An antibody Fv against ribonuclease P protein component 2

A tryptophan on a β-strand lay at the heart of the site examined on the target, ribonuclease P protein component 2 from Methanonatronarchaeia. All structures and binding effects described here were inferred by computation, and none was measured.

Target sequence: MLPPSLRDSRRYIAVHVVSSGPLERKDLVGGVWSEAVSVLGDVRAGETGLWIYGFDGQHLVVGCFDGYVGEVAGVLACVRRVGGFDVRLDVVGVSGTMRKLKKRFIQKQDE

Starting design: VH: QVQLVQSGAEVKKPGASVKVSCKASGYTFTNYFIHWVRQAPGQGLEWMGYILPYNGITKYNEKFRGKATMTSDTSASTAYMELSSLRSDDTAVYYCARQGLGEPPMDYWGQGTTVTVSS VL: DIVMTQSPSTLSASVGDRVTITCKASQDIWLALAWYQQKPGKAPKLLISDASYLASGVPSRFSGSGSGTEFTLTISSLQPDDFATYFCQQSDGDEWTFGQGTKLEIK

The predicted pose of the binder on its target:
Amino acid sequence: MLPPSLRDSRRYIAVHVVSSGPLERKDLVGGVWSEAVSVLGDVRAGETGLWIYGFDGQHLVVGCFDGYVGEVAGVLACVRRVGGFDVRLDVVGVSGTMRKLKKRFIQKQDE
Amino acid sequence: QVQLVQSGAEVKKPGASVKVSCKASGYTFTNYFIHWVRQAPGQGLEWMGYILPYNGITKYNEKFRGKATMTSDTSASTAYMELSSLRSDDTAVYYCARQGLGEPPMDYWGQGTTVTVSS
Amino acid sequence: DIVMTQSPSTLSASVGDRVTITCKASQDIWLALAWYQQKPGKAPKLLISDASYLASGVPSRFSGSGSGTEFTLTISSLQPDDFATYFCQQSDGDEWTFGQGTKLEIK
Repeated sequence: MLPPSLRDSRRYIAVHVVSSGPLERKDLVGGVWSEAVSVLGDVRAGETGLWIYGFDGQHLVVGCFDGYVGEVAGVLACVRRVGGFDVRLDVVGVSGTMRKLKKRFIQKQDE
Repeated sequence: QVQLVQSGAEVKKPGASVKVSCKASGYTFTNYFIHWVRQAPGQGLEWMGYILPYNGITKYNEKFRGKATMTSDTSASTAYMELSSLRSDDTAVYYCARQGLGEPPMDYWGQGTTVTVSS
Repeated sequence: DIVMTQSPSTLSASVGDRVTITCKASQDIWLALAWYQQKPGKAPKLLISDASYLASGVPSRFSGSGSGTEFTLTISSLQPDDFATYFCQQSDGDEWTFGQGTKLEIK
């Protein structure tokens, strides 16, 4: 049996992306990562386990290890420009699984 | 510039163990997950799990729990995967691969290490 | 585990043909799908991430689409260099899984 900590070591963060113009996924990924390094430093940014699971033009899903949600949320709040556009990255939910996150926050955010 | 170089081919007898190495260069080793993927002869790809070298956190595909052990040595920028209690059906090419920065897909792969288990 | 099912298992086509390979997930994986190309004796090469985004250096004749449970890889005009096996891979679940592969053979 896998220990609970191995299966529940990650958290997923749903983000509503507000932008002054159309964003490309690669620019958003680069912007988030650049801000993580700027705010936390190279080593700490890697320690969070931060990665981007997807972006559909409205919502971004970011993952990290449990215990780092606050730092990653802080990084997301600091991202102000991406690909030449003004942006705001609004955290709208956190979940221990992608399935719950998508159901509760992605499907509901289209309103 | 990003490069993953794996140890050479291994021939082992049933019951033995093998440790495959994956030496990384051209990037900050500790910041990227290293995945292991196997491919038996004529077969598809099987994800075995990952390690984050910074803190040694691992995740294993349930099929390989108890069979594979993933470790890393950050001072040598090297990931390792050890297979225990080898059987003939462990014969395969074993790849290490780096997960892209901030993205799930594996963007750089090692050349593969062929492990052959025969009497 | 999330089961990824590719179709067809083998596909024969001629240079210049439009080719489509399908990947189905056993549950909703949203956009968490990648495509890889593997030539004989070589490691896989990433083609597409996040269902539709071409990796650096990948020719524009490759495209990906889909979301949820059904995804496609399309080659708009098949070239001799495209003879290979193609794999989809999901990154939505706790354990990542590949499709069984589609072997693309040039007639």

Antibody residues carry the prefix H: (heavy chain) or L: (light chain) and are numbered sequentially along each chain; residues without a prefix belong to the target. In the starting model, Trp51 was surrounded by H:Phe33, H:Tyr50, H:Gln99 and L:Trp96, while Arg25 and Lys102, both on helices, paired with acidic side chains of the antibody. Each candidate was made from, and compared with, the best design so far, called the baseline.

1. The first candidate combined H:Gly102→Ile + L:Asp28→Gln + L:Tyr53→Asp. The CDR-H3 glycine had formed a backbone-to-backbone hydrogen bond with Ile52, the backbone of the CDR-L1 aspartate had bonded to Lys102, and the CDR-L2 tyrosine had rested against Arg25. Predicted binding was much weaker, and the complex could not be modelled reliably. A branched side chain may have crowded the close approach to Ile52, but the individual changes were not separated.

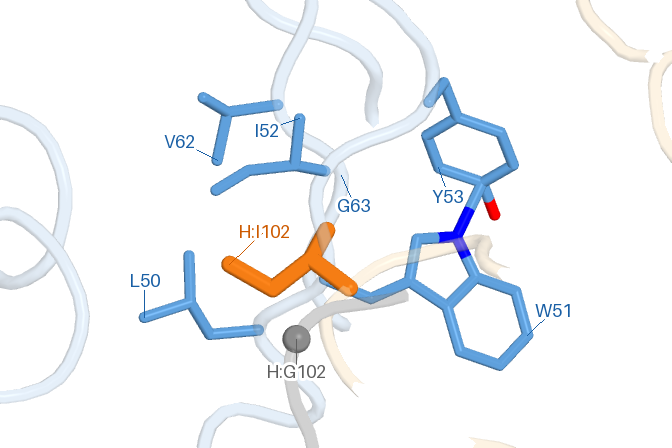
H:Gly102→Ile laid onto the baseline pose, with the old residue in gray, the new in orange and target residues, including Trp51, Ile52 and Tyr53, in blue. In every panel, a dashed line is a polar contact in that particular model; the text goes by what most predictions agree on, which may be fewer bonds.

2. In H:Phe33→Tyr + H:Glu103→Ser + L:Gln27→Phe, the CDR-H1 phenylalanine had contacted Gly49, Trp51 and Phe65, the CDR-H3 glutamate had formed a salt bridge with Arg25, and the CDR-L1 glutamine had grazed Arg99. The candidate came out behind in the prediction. Its placement was uncertain; losing the charge opposite Arg25 was one plausible cause among several.

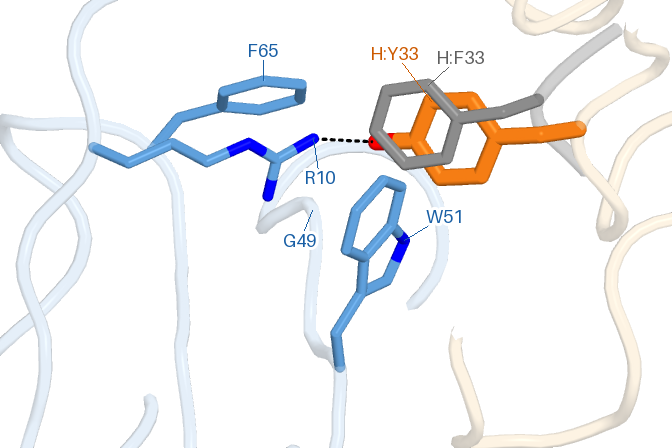
H:Phe33→Tyr with target Arg10, Gly49, Trp51 and Phe65.

3. H:Gln99→Ile replaced a CDR-H3 residue that had lain against Trp51. Predicted affinity fell, and no dependable pose emerged. Isoleucine has no side-chain group able to form hydrogen bonds, which may have suited this spot beside the indole ring poorly.

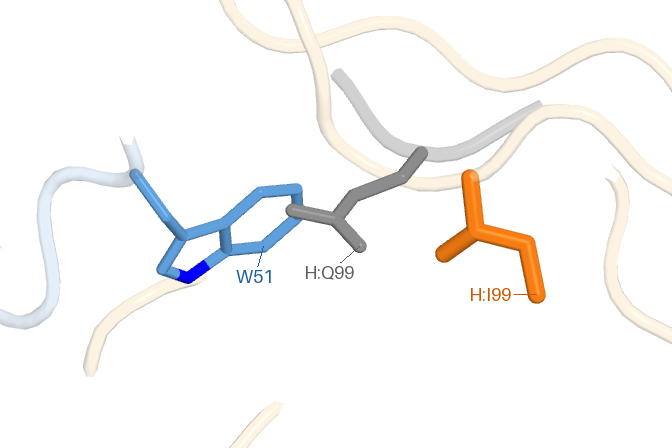
H:Gln99→Ile beside target Trp51.

4. L:Asp92→Trp altered a CDR-L3 residue that had touched Met98 and formed a salt bridge with Lys102. This candidate was expected to be a weaker binder. Its contacts could not be assigned, but a bulky neutral ring probably could not compensate for the missing charge pair.

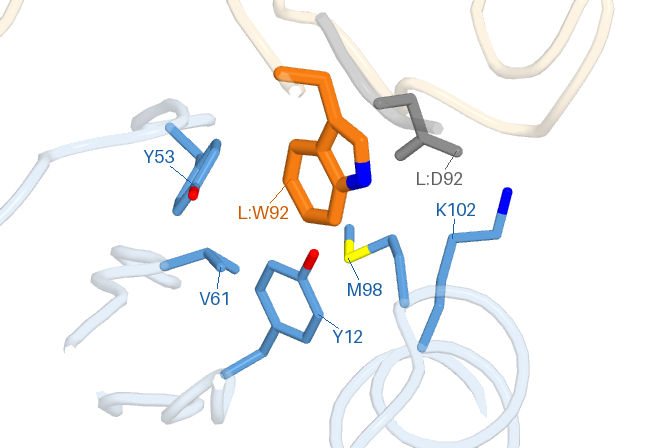
L:Asp92→Trp among target Tyr12, Tyr53, Val61, Met98 and Lys102.

5. H:Glu103→Trp exchanged the CDR-H3 partner of Arg25 for an aromatic residue. Predicted binding was reduced, with no trustworthy model of the interface. Although tryptophan can stack on arginine, this result and the serine in candidate 2 were both consistent with a preference for negative charge here.

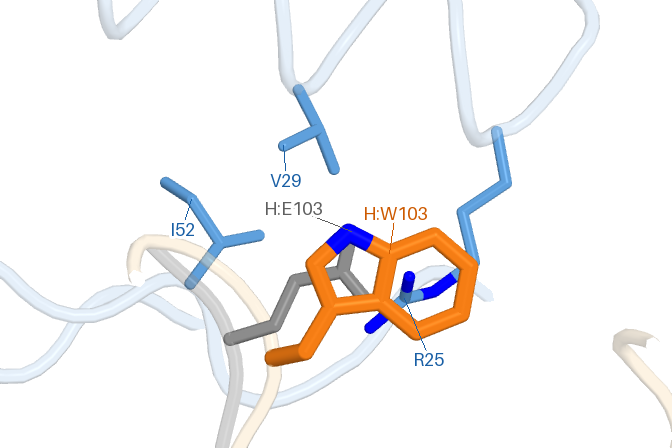
H:Glu103→Trp with target Arg25, Val29 and Ile52.

6. L:Ile29→Glu placed an acid in CDR-L1, where the isoleucine had only brushed Lys102. Predicted binding was weaker and the pose was left unresolved. So marginal a contact did not explain the result. This position commonly points inward to support the loop, and a charge there may have unsettled it.

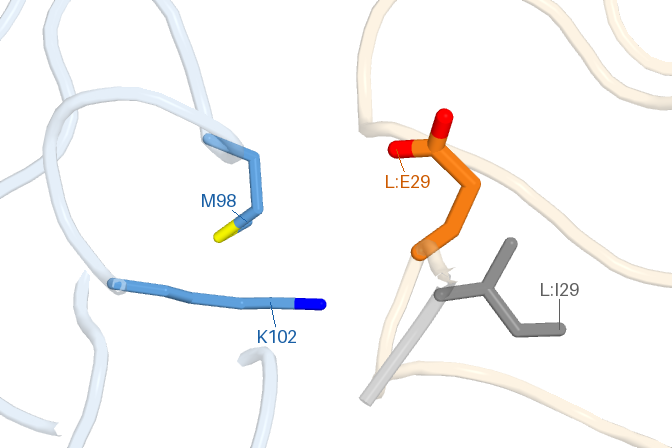
L:Ile29→Glu near target Met98 and Lys102.

7. L:Ser91→Asn enlarged a CDR-L3 residue in glancing contact with target Tyr53. Predicted binding was improved, and the candidate became the baseline. The asparagine itself still scarcely reached Tyr53, but H:Glu103 now contacted Val29 and H:Pro104 met Trp51. The benefit was therefore probably indirect, arising from the way CDR-H3 was seated.

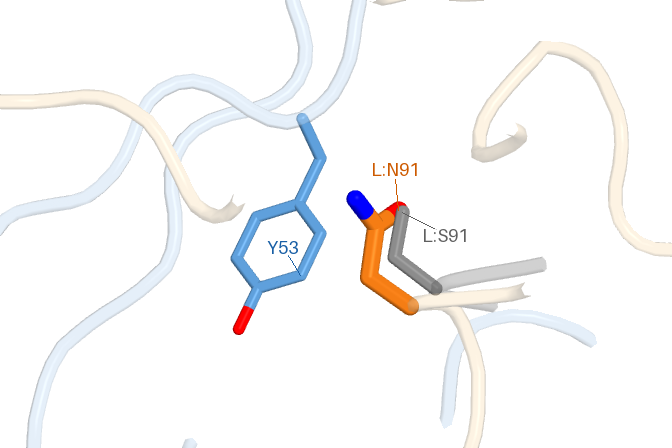
L:Ser91→Asn beside target Tyr53.

8. L:Trp96→Phe reduced the size of a CDR-L3 ring that had pressed against Trp51. Predicted affinity rose sharply, and the change was carried forward. The phenylalanine kept that contact, while the backbone of L:Gly93 gained a hydrogen bond to target Tyr53 and L:Asp94 settled against Arg10 and Trp51. The smaller ring seemed to let the loop lie closer to the target's strands.

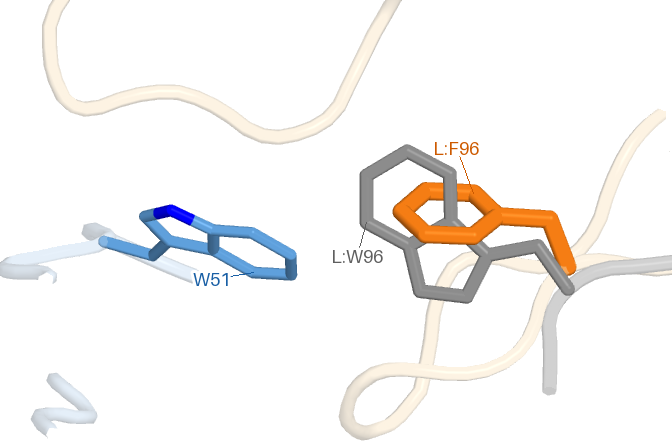
L:Trp96→Phe beside target Trp51.

9. H:Phe33→Tyr + H:Tyr54→Ile + H:Asn55→Asp changed the ring next to Gly49, Trp51 and Phe65, together with a CDR-H2 tyrosine that had lain on Val43 and Glu47 and an asparagine just within reach of Glu47. The candidate came out far behind in the prediction. In a shifted pose, H:Tyr33 retained only Trp51, H:Ile54 met Asp42 and H:Asp55 met Val43. CDR-L1 gained contacts, but H:Tyr50 left Trp51, H:Ile57 left Phe65 and H:Gly102 lost its bond to Ile52. These central losses probably outweighed the gains, although no single change could be blamed.

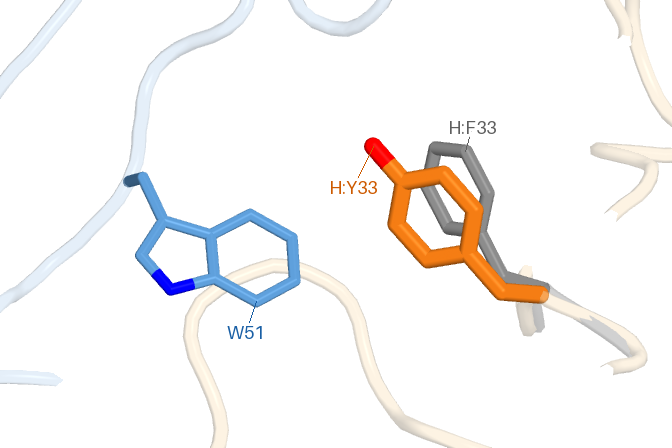
H:Phe33→Tyr beside target Trp51, with the baseline binder laid onto the new pose.

10. H:Leu52→Asn introduced an amide in CDR-H2, where leucine had lightly touched Gly46 and Phe65. Predicted binding was greatly reduced. The asparagine only skimmed Gly46, and H:Phe33 lost contact with Gly49. On this baseline, the change appeared to give up hydrophobic surface without finding a hydrogen-bond partner in return.

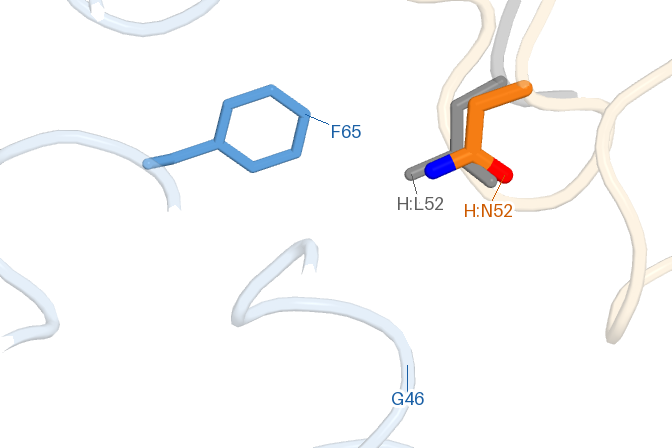
H:Leu52→Asn with target Gly46 and Phe65.

11. L:Asp92→Met put a flexible, nonpolar side chain in place of the acid that had engaged Met98 and Lys102. Predicted affinity fell steeply. Methionine lay against Tyr12, Tyr53 and Met98, and its backbone bonded to Tyr12. However, the pose shifted, separating H:Phe33 from Gly49, H:Tyr50 from Trp51 and H:Pro104 from Tyr53. Although L:Asp28 took over the pairing with Lys102, the original salt bridge may have been what held the Fv in register.

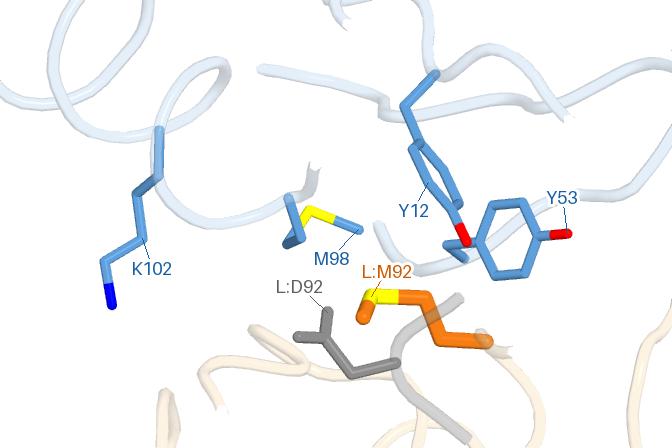
L:Asp92→Met among target Tyr12, Tyr53, Met98 and Lys102.

12. L:Asp28→Ile + L:Trp30→Asn + L:Asp92→Tyr altered residues that had all contacted Lys102. L:Asp28 had also bonded to Gln107, L:Asp92 had touched Met98, and the CDR-L1 tryptophan had covered Gly54, Asp56, Val61 and Ile106. The candidate was expected to be a much weaker binder and could not be placed with confidence. Removing a broad aromatic surface together with a salt bridge was a likely cause.

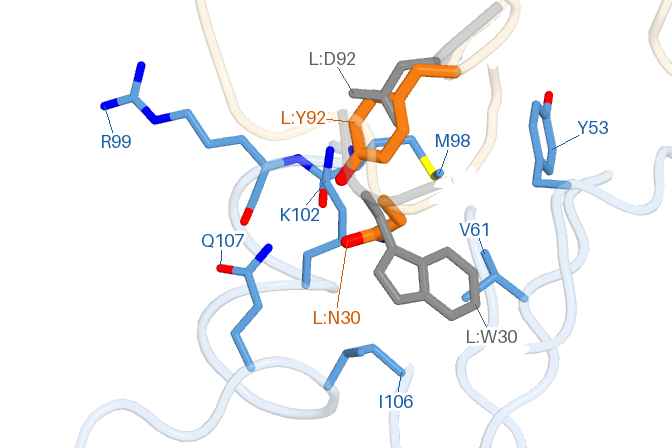
L:Trp30→Asn + L:Asp92→Tyr laid onto the baseline pose, near target residues including Val61, Met98, Lys102 and Ile106.

13. L:Gly93→Asp added a side chain where the CDR-L3 backbone had bonded to target Tyr53. Predicted binding was much weaker. The aspartate made no persistent contact with the target, though L:Asp50 gained a bond to the backbone of Phe55. Glycine probably permitted a loop shape, or a closeness of approach, that aspartate could not.

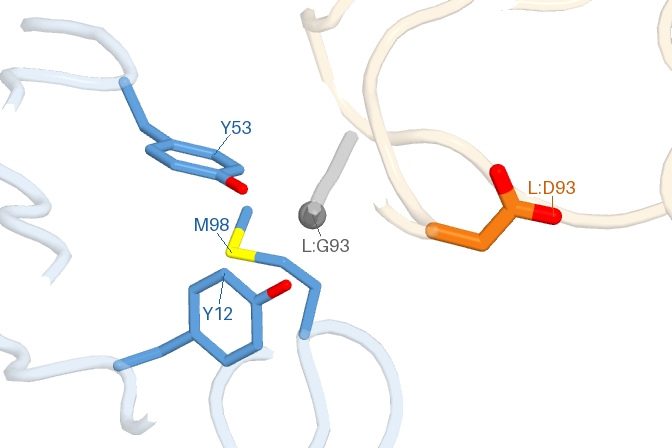
L:Gly93→Asp near target Tyr12, Tyr53 and Met98.

14. H:Gln99→Thr shortened the CDR-H3 side chain lying against Trp51. Predicted binding was essentially unchanged, and the baseline was retained. Threonine kept the contact, H:Tyr54 gained a hydrogen bond to Glu47, and L:Asp94 parted from Trp51. Since threonine and isoleucine are both β-branched, the result of candidate 3 more likely reflected isoleucine's greater bulk or lack of polarity.

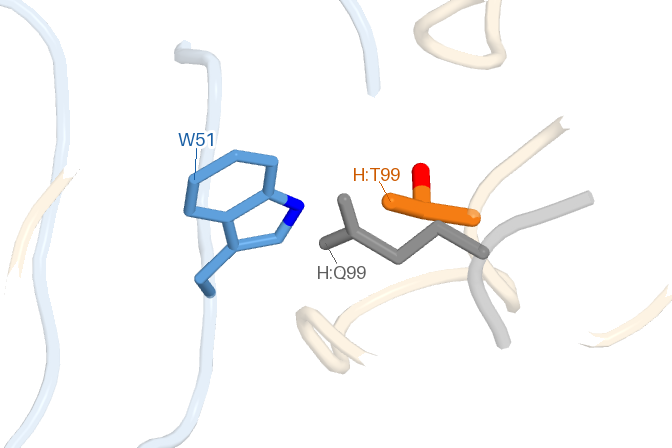
H:Gln99→Thr beside target Trp51.

15. L:Leu31→Asn replaced a CDR-L1 leucine that had rested on Asp56. Predicted affinity fell substantially. The asparagine found no lasting partner, and contacts were lost between L:Asp28 and Lys102, H:Glu103 and Val29, and L:Asp94 and Trp51. New polar links, from L:Gln27 to Arg99 and L:Asp94 to Arg10, apparently did not compensate. Leucine may have steadied the loop through its shape, even against an acidic residue.

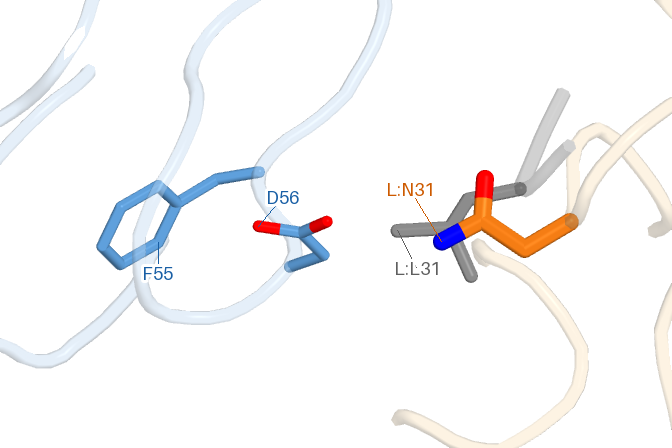
L:Leu31→Asn with target Phe55 and Asp56.

16. L:Asp94→Gly removed the CDR-L3 side chain that had met Arg10 and Trp51. The candidate came out well behind in the prediction, with only a faint contact to Arg10 remaining at this position. Because parting from Trp51 had been tolerated in candidate 14, the likelier causes were the loss of an acid beside Arg10 or the flexibility of consecutive glycines.

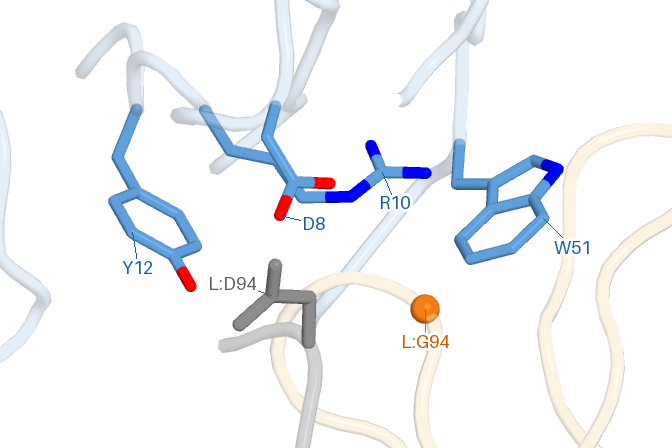
L:Asp94→Gly among target Asp8, Arg10, Tyr12 and Trp51.

17. H:Asn31→Ser + H:Leu52→Asn + H:Leu101→Asp made one change in each heavy-chain CDR. H:Asn31 had grazed Asp42, H:Leu52 had brushed Gly46 and Phe65, and H:Leu101 had lain against Trp33. Predicted binding was stronger, and the candidate became the baseline. H:Ser31 hydrogen-bonded to the backbone of Asp42, H:Asn52 bonded to that of Gly46 while contacting Phe65, and H:Asp101 stayed on Trp33. Nearby, H:Thr28 reached Asp42, H:Thr30 bonded to the backbone of Val43 and H:Tyr32 met Trp33, whereas L:Asp94 left Trp51. Given that H:Leu52→Asn alone had been unfavorable, one or both accompanying changes may have brought the loops close enough to the helix for the amide to find a partner.

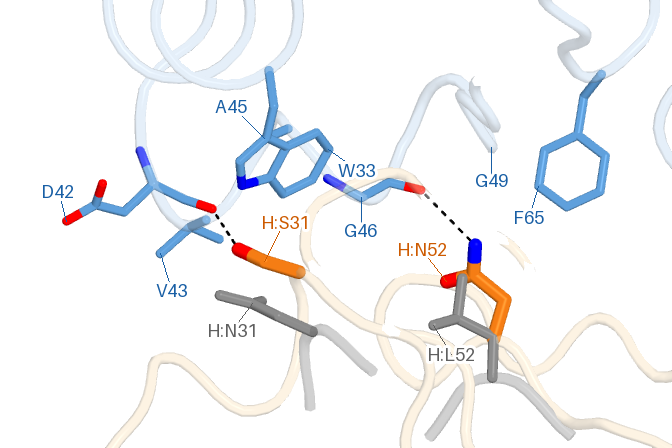
H:Asn31→Ser + H:Leu52→Asn with target residues including Trp33, Asp42, Val43, Gly46 and Phe65.

Candidate 17 was the best design overall, carrying H:Asn31→Ser + H:Leu52→Asn + H:Leu101→Asp + L:Ser91→Asn + L:Trp96→Phe. Its interface was modelled with confidence, and it was expected to be a much stronger binder than the starting design.

Final design: VH: QVQLVQSGAEVKKPGASVKVSCKASGYTFTSYFIHWVRQAPGQGLEWMGYINPYNGITKYNEKFRGKATMTSDTSASTAYMELSSLRSDDTAVYYCARQGDGEPPMDYWGQGTTVTVSS VL: DIVMTQSPSTLSASVGDRVTITCKASQDIWLALAWYQQKPGKAPKLLISDASYLASGVPSRFSGSGSGTEFTLTISSLQPDDFATYFCQQNDGDEFTFGQGTKLEIK

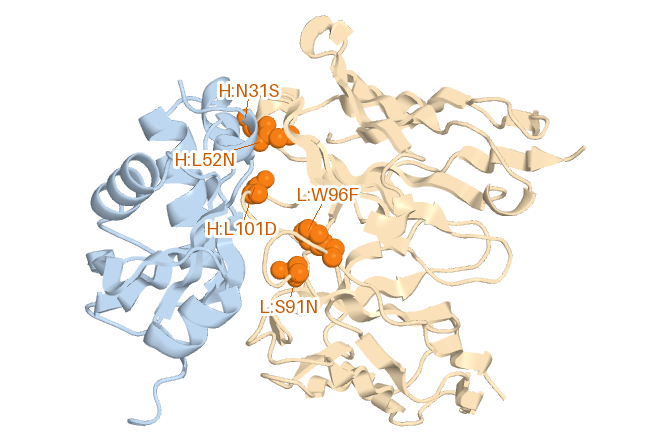
The whole final complex, with the target in pale blue, the binder in pale orange and side chains that differ from the start as orange spheres.

Taken together, the predictions favored a close but uncrowded enclosure of Trp51, with aromatic rings at H:33 and H:50, phenylalanine rather than tryptophan at L:96, and polar glutamine or threonine at H:99. Glycines at H:102 and L:93 supplied backbone hydrogen bonds to the same strand, and asparagine was preferred to serine at L:91. Around this core, the favored designs set acids against the target's basic residues: H:Glu103 and L:Asp50 at Arg25, L:Asp92 at Lys102, and L:Asp94 at Arg10. They also kept the hydrophobic L:Trp30 and L:Leu31 over Asp56. Along the helix from Asp42 to Glu47, small polar residues that bonded to the target backbone were favored, though only as a combination that included H:Asp101.

The predictions argued against trading the acids at H:103 and L:92 for large neutral groups, removing the side chain at L:94, adding aspartate at L:93, or making L:29 or L:31 polar. They also disfavored candidates that gained peripheral contacts while shifting the antibody and loosening its hold on Trp51.